Q: The target is an abasic site processing protein: MCARFTQFGIRQIQENFGLTAPLPDLTPLYNIAPNAAVPVVVRTAEQGRHLRLMRWGLVPPWQDDHTTGVRMINARSETVAEKPSFRTAYKRRRCLVPTDGFFEWTGEKGDKQPWFIRSRKYAAFAGIWEIWERAEGYLETFSILTTAANGVVGQLHDRMPVWIFERDFGAWLGPGEANPALLAPAPDELTECWPVTRAMGNPRFQDPSAVVPIEVPGTLF

The starting minibinder is: MTAERATDLVLAIIRELLATSPGEPGDPEARLDIIVDGLGTSDVLPLVVEKLSPPDDDPRARVAERRNGDEVLVVEGTLSELAAALRAFFARQ

Modelled complex:
Amino acid sequence: MCARFTQFGIRQIQENFGLTAPLPDLTPLYNIAPNAAVPVVVRTAEQGRHLRLMRWGLVPPWQDDHTTGVRMINARSETVAEKPSFRTAYKRRRCLVPTDGFFEWTGEKGDKQPWFIRSRKYAAFAGIWEIWERAEGYLETFSILTTAANGVVGQLHDRMPVWIFERDFGAWLGPGEANPALLAPAPDELTECWPVTRAMGNPRFQDPSAVVPIEVPGTLF
Amino acid sequence: MTAERATDLVLAIIRELLATSPGEPGDPEARLDIIVDGLGTSDVLPLVVEKLSPPDDDPRARVAERRNGDEVLVVEGTLSELAAALRAFFARQ
Repeated sequence: MCARFTQFGIRQIQENFGLTAPLPDLTPLYNIAPNAAVPVVVRTAEQGRHLRLMRWGLVPPWQDDHTTGVRMINARSETVAEKPSFRTAYKRRRCLVPTDGFFEWTGEKGDKQPWFIRSRKYAAFAGIWEIWERAEGYLETFSILTTAANGVVGQLHDRMPVWIFERDFGAWLGPGEANPALLAPAPDELTECWPVTRAMGNPRFQDPSAVVPIEVPGTLF
Repeated sequence: MTAERATDLVLAIIRELLATSPGEPGDPEARLDIIVDGLGTSDVLPLVVEKLSPPDDDPRARVAERRNGDEVLVVEGTLSELAAALRAFFARQ
């Protein structure tokens, strides 16, 4: 399951989504954790493709004003169209989450090694979002769709985020039913990963070294 | 949010998971990752909820705190056992 990711390629956000307005000043982020406010790409008839700032952790619209404290950070693509918490957002409120890669851990319990995983070809996560609105507050939240891991990610974990490639951004953000083929795991040949410093385990660690390859003792590397 | 409220919300999610997940323990559909926010700390609690195979008519589940790829057990058992343990766990946060 994806619980940490990055968004540091600010130029790629400007260039790769066809945004209708100039990019705001964005801070490169090297270690995004759940509940973070994250710029995501949506499309509306009025504004075209544009950035909105949303909290990572979807609140279903039926959840009352005392229940926004429990939120869903992932939605399984295999059931997203049917689950009560997700099906309306899947139909009506899809988004793209700009990203430069994500983290997963492998190895012995209590001593796991983090890995950075990225796409060789620019891609964004498939997301769904919701509006929670009451007299006392307003919140836009999102969840990242997941799928079965491909052969590369599968060496680390059994799930991966759904990557949408640039060619398919319009099909994902567009009106109407989503093409289920877009939810398949990314190809192995487009996926790469490497071990990174254990320091990034602390979500306050935001140094660019979070994504830099390290040597791991005992590897034949 | 109070410990009682957080417990009720997490139990509602567990009931939905138990009702809607057809598979054996370890089935990807038998697990859900959530966060709990607003318990009086600035930090969120990342939790994983997992269906356990019921031995008969007594459905069981597991709740753990997620820490950097690790899962630190909070409680596993029947819904009644989960309710008691979750109330105590959330009250300590």

A: Every structure and effect described here is a computed prediction, not a measurement.

Q: Binder Pro28 makes a backbone hydrogen bond to target Arg76, while binder Asp37 bonds to target Asn35 and Gly69 and forms a salt bridge with Arg71. What would you expect the loop swaps p.Pro28Arg and p.Asp37Val to do to binding?

A: They are predicted to strengthen it greatly, and this variant becomes the working design. Arg28 keeps the backbone bond and adds a salt bridge to target Asp158, despite nearby Arg159. Val37 retains the Gly69 backbone bond and rests against target Asn35 and Arg71. The new charge pair, the packing or both could be responsible.

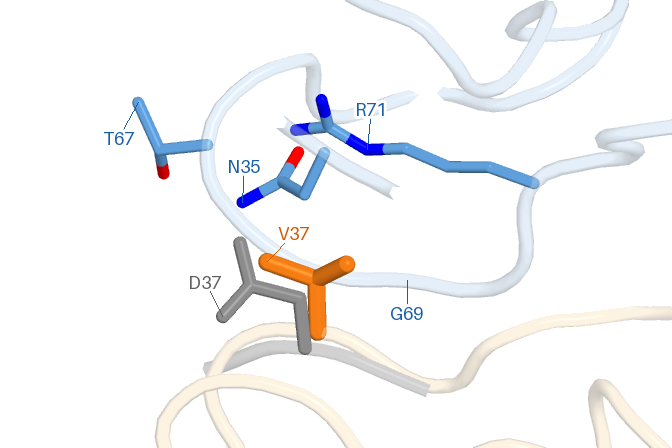
The p.Asp37Val swap, with the old side chain gray, the new one orange, and target Asn35, Thr67, Gly69 and Arg71 blue. These views use one predicted model apiece and draw its polar contacts as dashes; the text goes by what most predictions agree on, which may be fewer bonds.

Q: Binder Arg5, in the first helix, pairs with target Asp64. On the first strand, Ile35 nestles among target Pro34, Asn35, Arg71 and Ile73, while Val36 grazes target Gly69 and Val70. Do p.Arg5Lys, p.Ile35Leu and p.Val36Met make a better or worse binder?

A: A far worse one, by prediction, so the swaps are dropped. No reliable bound arrangement emerges, leaving no contacts to show which swap matters.

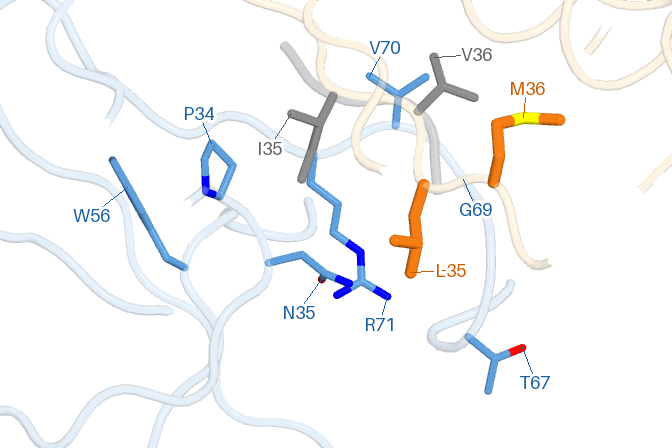
The p.Ile35Leu and p.Val36Met swaps overlaid on the earlier pose, near target Pro34, Asn35, Val70 and Arg71.

Q: Binder helix residue Glu16 touches target Pro84. In the binder's loops, Glu29 meets target Glu78 and Thr79, and Asn68 hydrogen-bonds to target Arg4 while touching Trp105 and Gly201. What happens to affinity with p.Glu16Trp, p.Glu29Leu and p.Asn68His?

A: Predicted affinity falls sharply, and the working design stands. The binder cannot be placed with confidence. Disturbing the Arg4 bond is one possible cause among several.

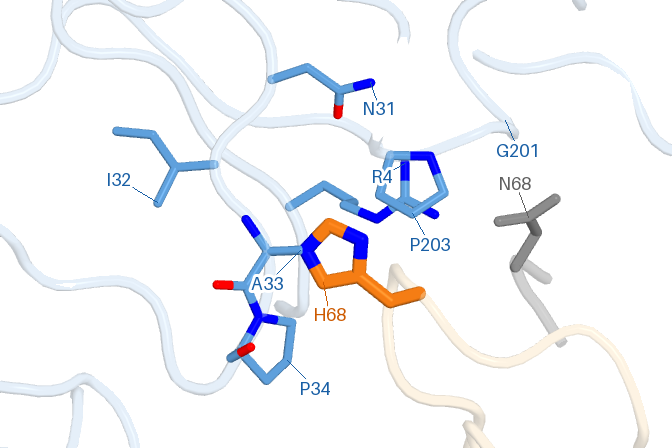
The p.Asn68His swap overlaid on the earlier pose, near target Arg4, Pro34 and Gly201.

Q: How does a variant with p.Ile35Trp and p.Asn68Ile compare with the working design? It replaces the binder side chains lying against target Ile73 and Trp105, respectively.

A: It is predicted to underperform badly and is set aside. Its placement is uncertain. Tryptophan may be too bulky, and isoleucine's side chain cannot hydrogen-bond to target Arg4, but neither effect is isolated.

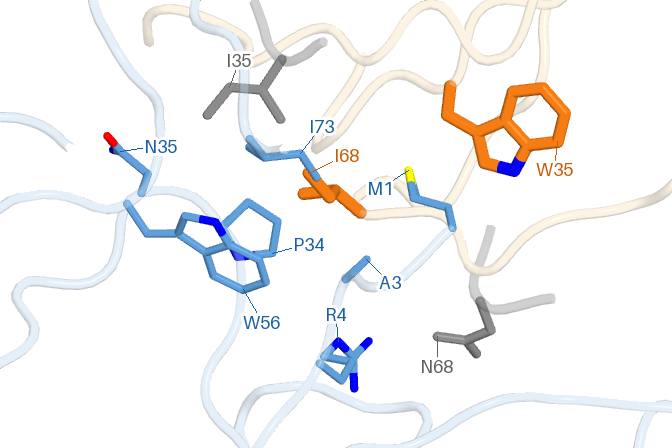
The p.Ile35Trp and p.Asn68Ile swaps overlaid on the earlier pose, near target Arg4, Pro34, Trp56 and Ile73.

Q: Binder Met1 touches target Thr68 and Gly69, Arg28 pairs with target Asp158, and Ile35 sits between target Pro34 and Ile73. Assume p.Met1Asn, p.Arg28His and p.Ile35Gln are introduced. Is binding predicted to drop?

A: Yes, steeply, so none is kept. There is no dependable model of the complex, though mostly neutral histidine could weaken the salt bridge, and polar glutamine may suit isoleucine's niche poorly.

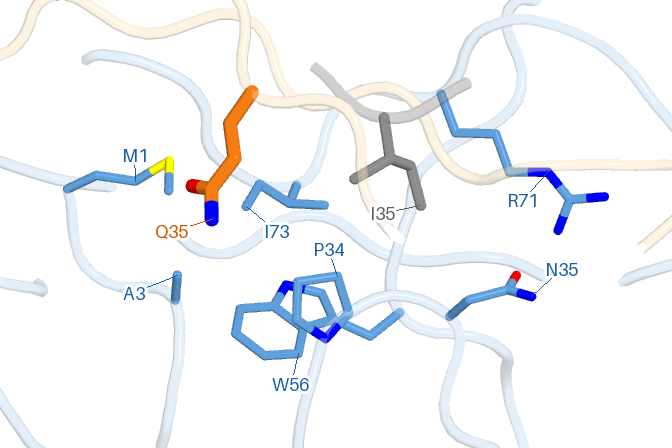
The p.Ile35Gln swap overlaid on the earlier pose, near target Pro34, Asn35, Arg71 and Ile73.

Q: Ile13, in the binder's first helix, leans on target Trp62. Is p.Ile13Val a good or bad idea for binding?

A: A good idea: predicted affinity rises, and the swap joins the working design. Val13 touches target Trp62, Val70 and Met72, and binder Ala12 now reaches Trp62 too. The smaller side chain may let the helix settle closer to this hydrophobic patch.

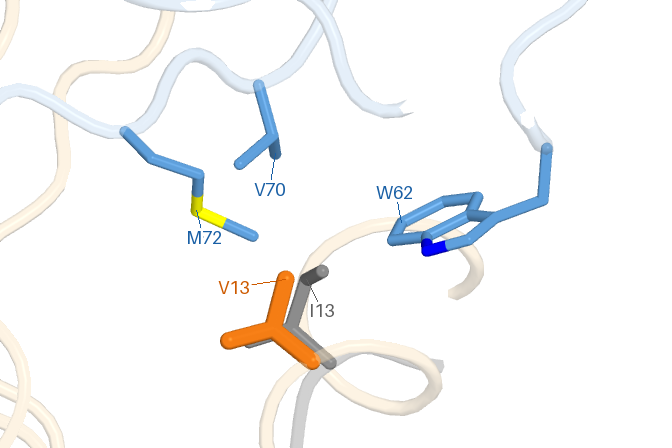
The p.Ile13Val swap beside target Trp62, Val70 and Met72.

Q: Binder loop residues Glu29 and Val44 touch target Thr79 and Asn35, respectively, and strand residue Leu32 touches target Met72. What should p.Glu29Ala, p.Leu32Ala and p.Val44Pro do to binding?

A: They are expected to strengthen it, and all three carry forward. The alanines make little or no target contact, and Pro44 still meets Asn35. Binder Asp33 gains a backbone hydrogen bond with target Ile73, while binder Thr20 loses its bond to target Lys83. Trimming side chains may let the strand pair more closely, though no single swap can take the credit.

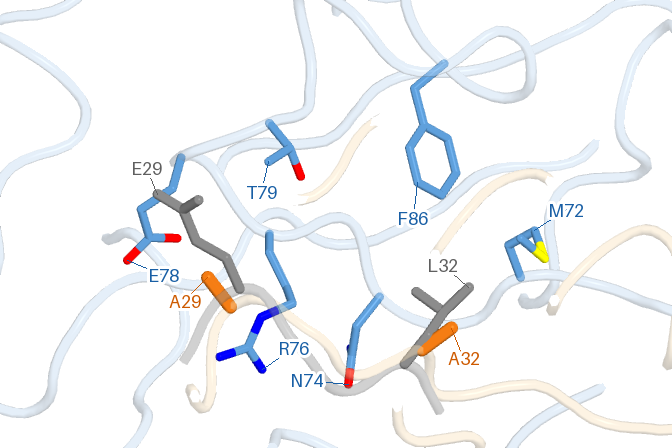
The p.Glu29Ala and p.Leu32Ala swaps near target Met72, Arg76, Glu78 and Thr79.

Q: Besides that backbone bond, binder Asp33 contacts target Met1, Ile73 and Asn74. Does p.Asp33Thr give a better or worse binder?

A: A much worse one in the prediction, so Asp33 stays. No trustworthy pose is available to explain it, but losing the negative charge or adding a branch beside the backbone could be responsible.

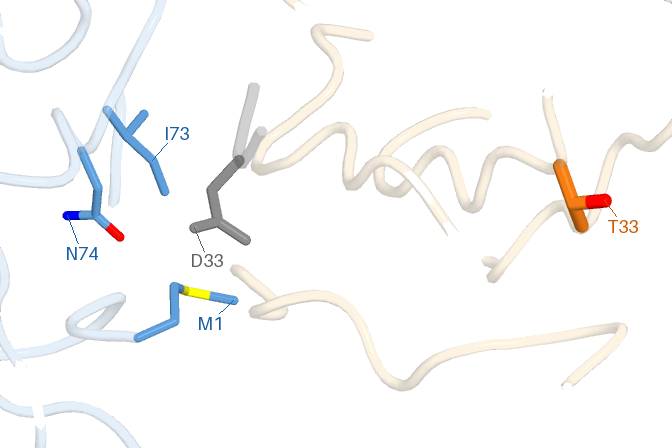
The p.Asp33Thr swap overlaid on the earlier pose, near target Met1, Ile73 and Asn74.

Q: Binder Arg28 bonds to target Arg76 through its backbone and to Asp158 through its charge. What happens to affinity with p.Arg28Lys?

A: Computed affinity holds about steady, and the working design keeps arginine. Lysine preserves both interactions, suggesting that either long, positive side chain serves.

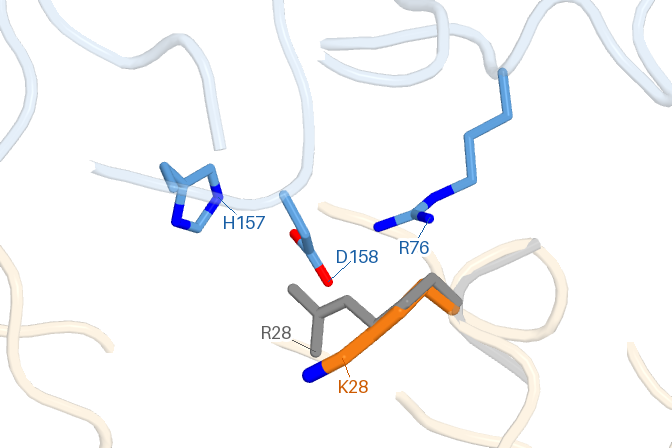
The p.Arg28Lys swap beside target Arg76, His157 and Asp158.

Q: In the binder's loops, Arg28 pairs with target Asp158, Val37 contacts target Gly69 and Arg71, and Gly38 skims target Thr68. How do p.Arg28Tyr, p.Val37Tyr and p.Gly38Thr fare against the working design?

A: The variant is predicted to fall far short and is discarded. It has no convincing placement. The lost charge, extra bulk or loss of glycine's flexibility might each contribute.

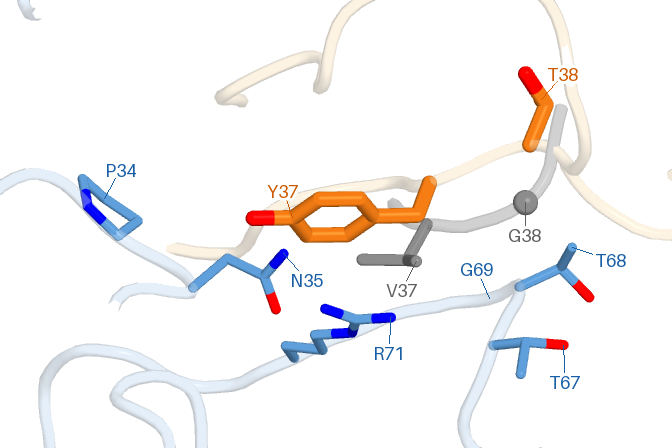
The p.Val37Tyr and p.Gly38Thr swaps near target Asn35, Thr68, Gly69 and Arg71.

Q: Binder Arg5 now only brushes target Asp64, and strand residue Arg31 only brushes target Arg76 and Lys83. With p.Arg5Glu and p.Arg31Lys, is binding predicted to drop?

A: No, it is predicted to stay roughly level, and neither swap is adopted. Glu5 has no lasting contact, while Lys31 lies against target Arg76. Binder Asp33 gains a salt bridge to that arginine and binder Arg66 bonds to target His157, but binder Val13 loses target Val70. These changes may offset one another or simply matter little.

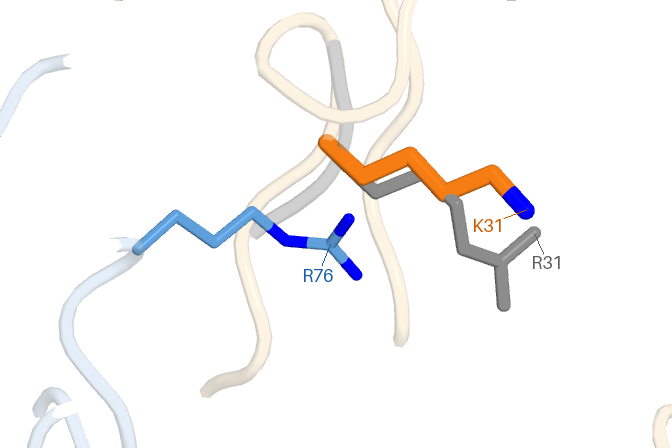
The p.Arg31Lys swap beside target Arg76.

Q: Back to binder Asp33, against target Met1, Ile73 and Asn74. Is p.Asp33Glu a good or bad idea?

A: Neither, really. Modelled binding is comparable, so aspartate remains. Glu33 keeps the Ile73 backbone bond and Met1 contact, loses Asn74 and forms a salt bridge with target Arg76. Taken with the threonine result, this suggests a preference for an acidic residue without a branch next to the backbone.

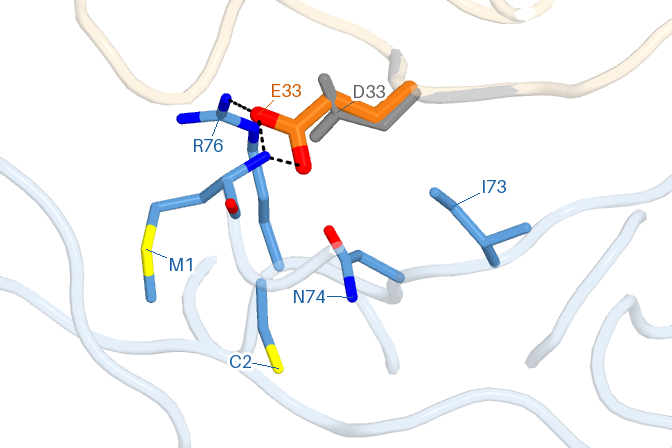
The p.Asp33Glu swap near target Met1, Ile73, Asn74 and Arg76.

Q: Binder strand residue Val36 has only glancing contact with target Gly69 and Val70. What would you expect from p.Val36His, if anything?

A: Much weaker predicted binding, so valine stays. The binder shifts, and His36 takes up contacts with target Pro34, Ile73 and Arg71 that Ile35 makes in the working design. Binder Leu9 loses target Gln63 and Val70, and binder Asp27 approaches the like-charged target Asp158. Valine may help keep the strand aligned despite touching so little.

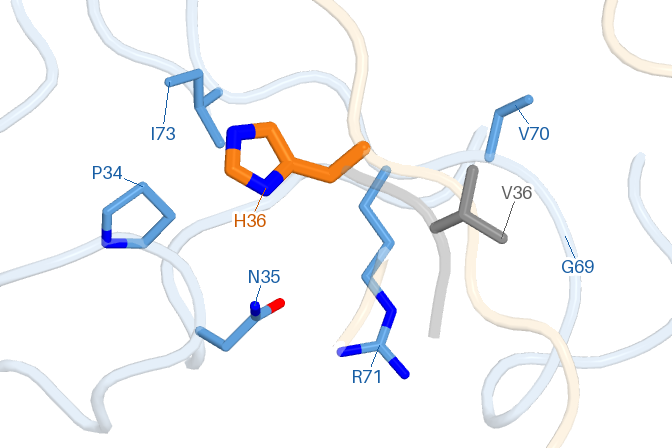
The p.Val36His swap near target Pro34, Val70, Arg71 and Ile73.

Q: Binder Val37 rests on target Arg71, and binder Pro44 on target Asn35. Do p.Val37Gln and p.Pro44Ile make a better or worse binder?

A: A worse one, as modelled, and the working design is unchanged. Gln37 keeps the backbone bond to target Gly69 and hydrogen-bonds to Arg71, while Ile44 still touches Asn35. As with the original Asp37, a polar contact may be worth less than valine's packing, though losing proline's rigidity could also matter.

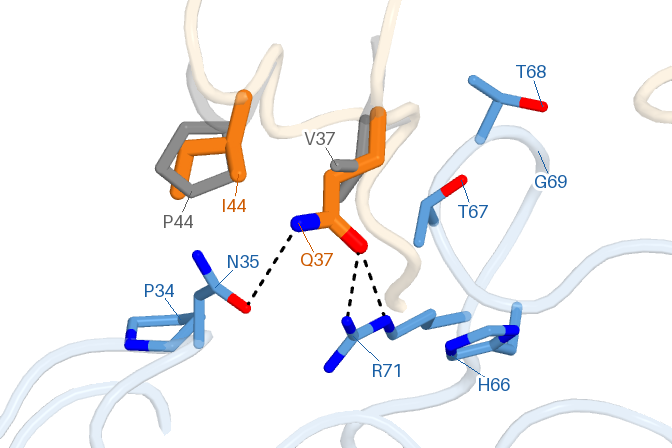
The p.Val37Gln and p.Pro44Ile swaps near target Asn35, Gly69 and Arg71.

Q: Binder Ile35 fills the space among target Pro34, Asn35, Arg71 and Ile73 and pairs with Arg71's backbone. What happens to affinity with p.Ile35Asp?

A: Predicted affinity falls, so isoleucine is retained. Asp35 keeps only the backbone bond, while binder Leu9 loses target Val70 and binder Arg66 loses target Met1. This site probably needs a well-fitting hydrophobic side chain as well as backbone pairing.

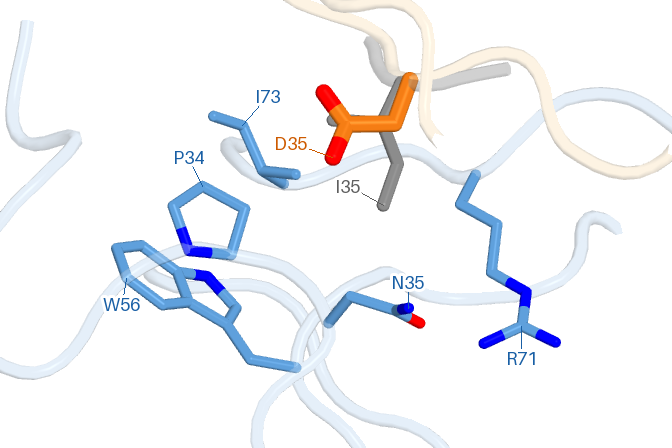
The p.Ile35Asp swap near target Pro34, Asn35, Trp56, Arg71 and Ile73.

Q: Which design comes out best overall?

A: The one carrying p.Ile13Val, p.Pro28Arg, p.Glu29Ala, p.Leu32Ala, p.Asp37Val and p.Val44Pro. It has a confidently modelled interface and is predicted to bind far better than the start.

Its sequence is: MTAERATDLVLAVIRELLATSPGEPGDRAARADIIVVGLGTSDPLPLVVEKLSPPDDDPRARVAERRNGDEVLVVEGTLSELAAALRAFFARQ

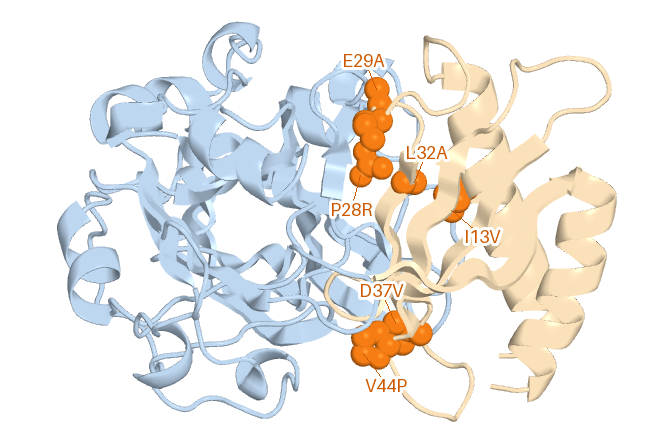
The final complex, with the target pale blue, the binder pale orange and side chains that differ from the start as orange spheres.

Q: What does this target want from a binder?

A: The predictions favor a strand and adjoining loop whose positions 33, 35 and 37 pair with the backbones of target Ile73, Arg71 and Gly69. They prefer aspartate or glutamate at binder position 33, isoleucine at 35 and valine at 36. Alongside, they favor valine at 13 against target Trp62, Val70 and Met72, and arginine or lysine at 28 facing target Asp158.

Binder Ala29, Ala32, Val37 and Pro44 are supported only as parts of combined swaps. Binder Asn68, against target Arg4 and Trp105, looks worth keeping, with the same caveat.

The predictions argue most directly against threonine at 33, aspartate at 35 and histidine at 36. Combined swaps also suggest avoiding large aromatics at 35 or 37 and the loss of positive charge at 28.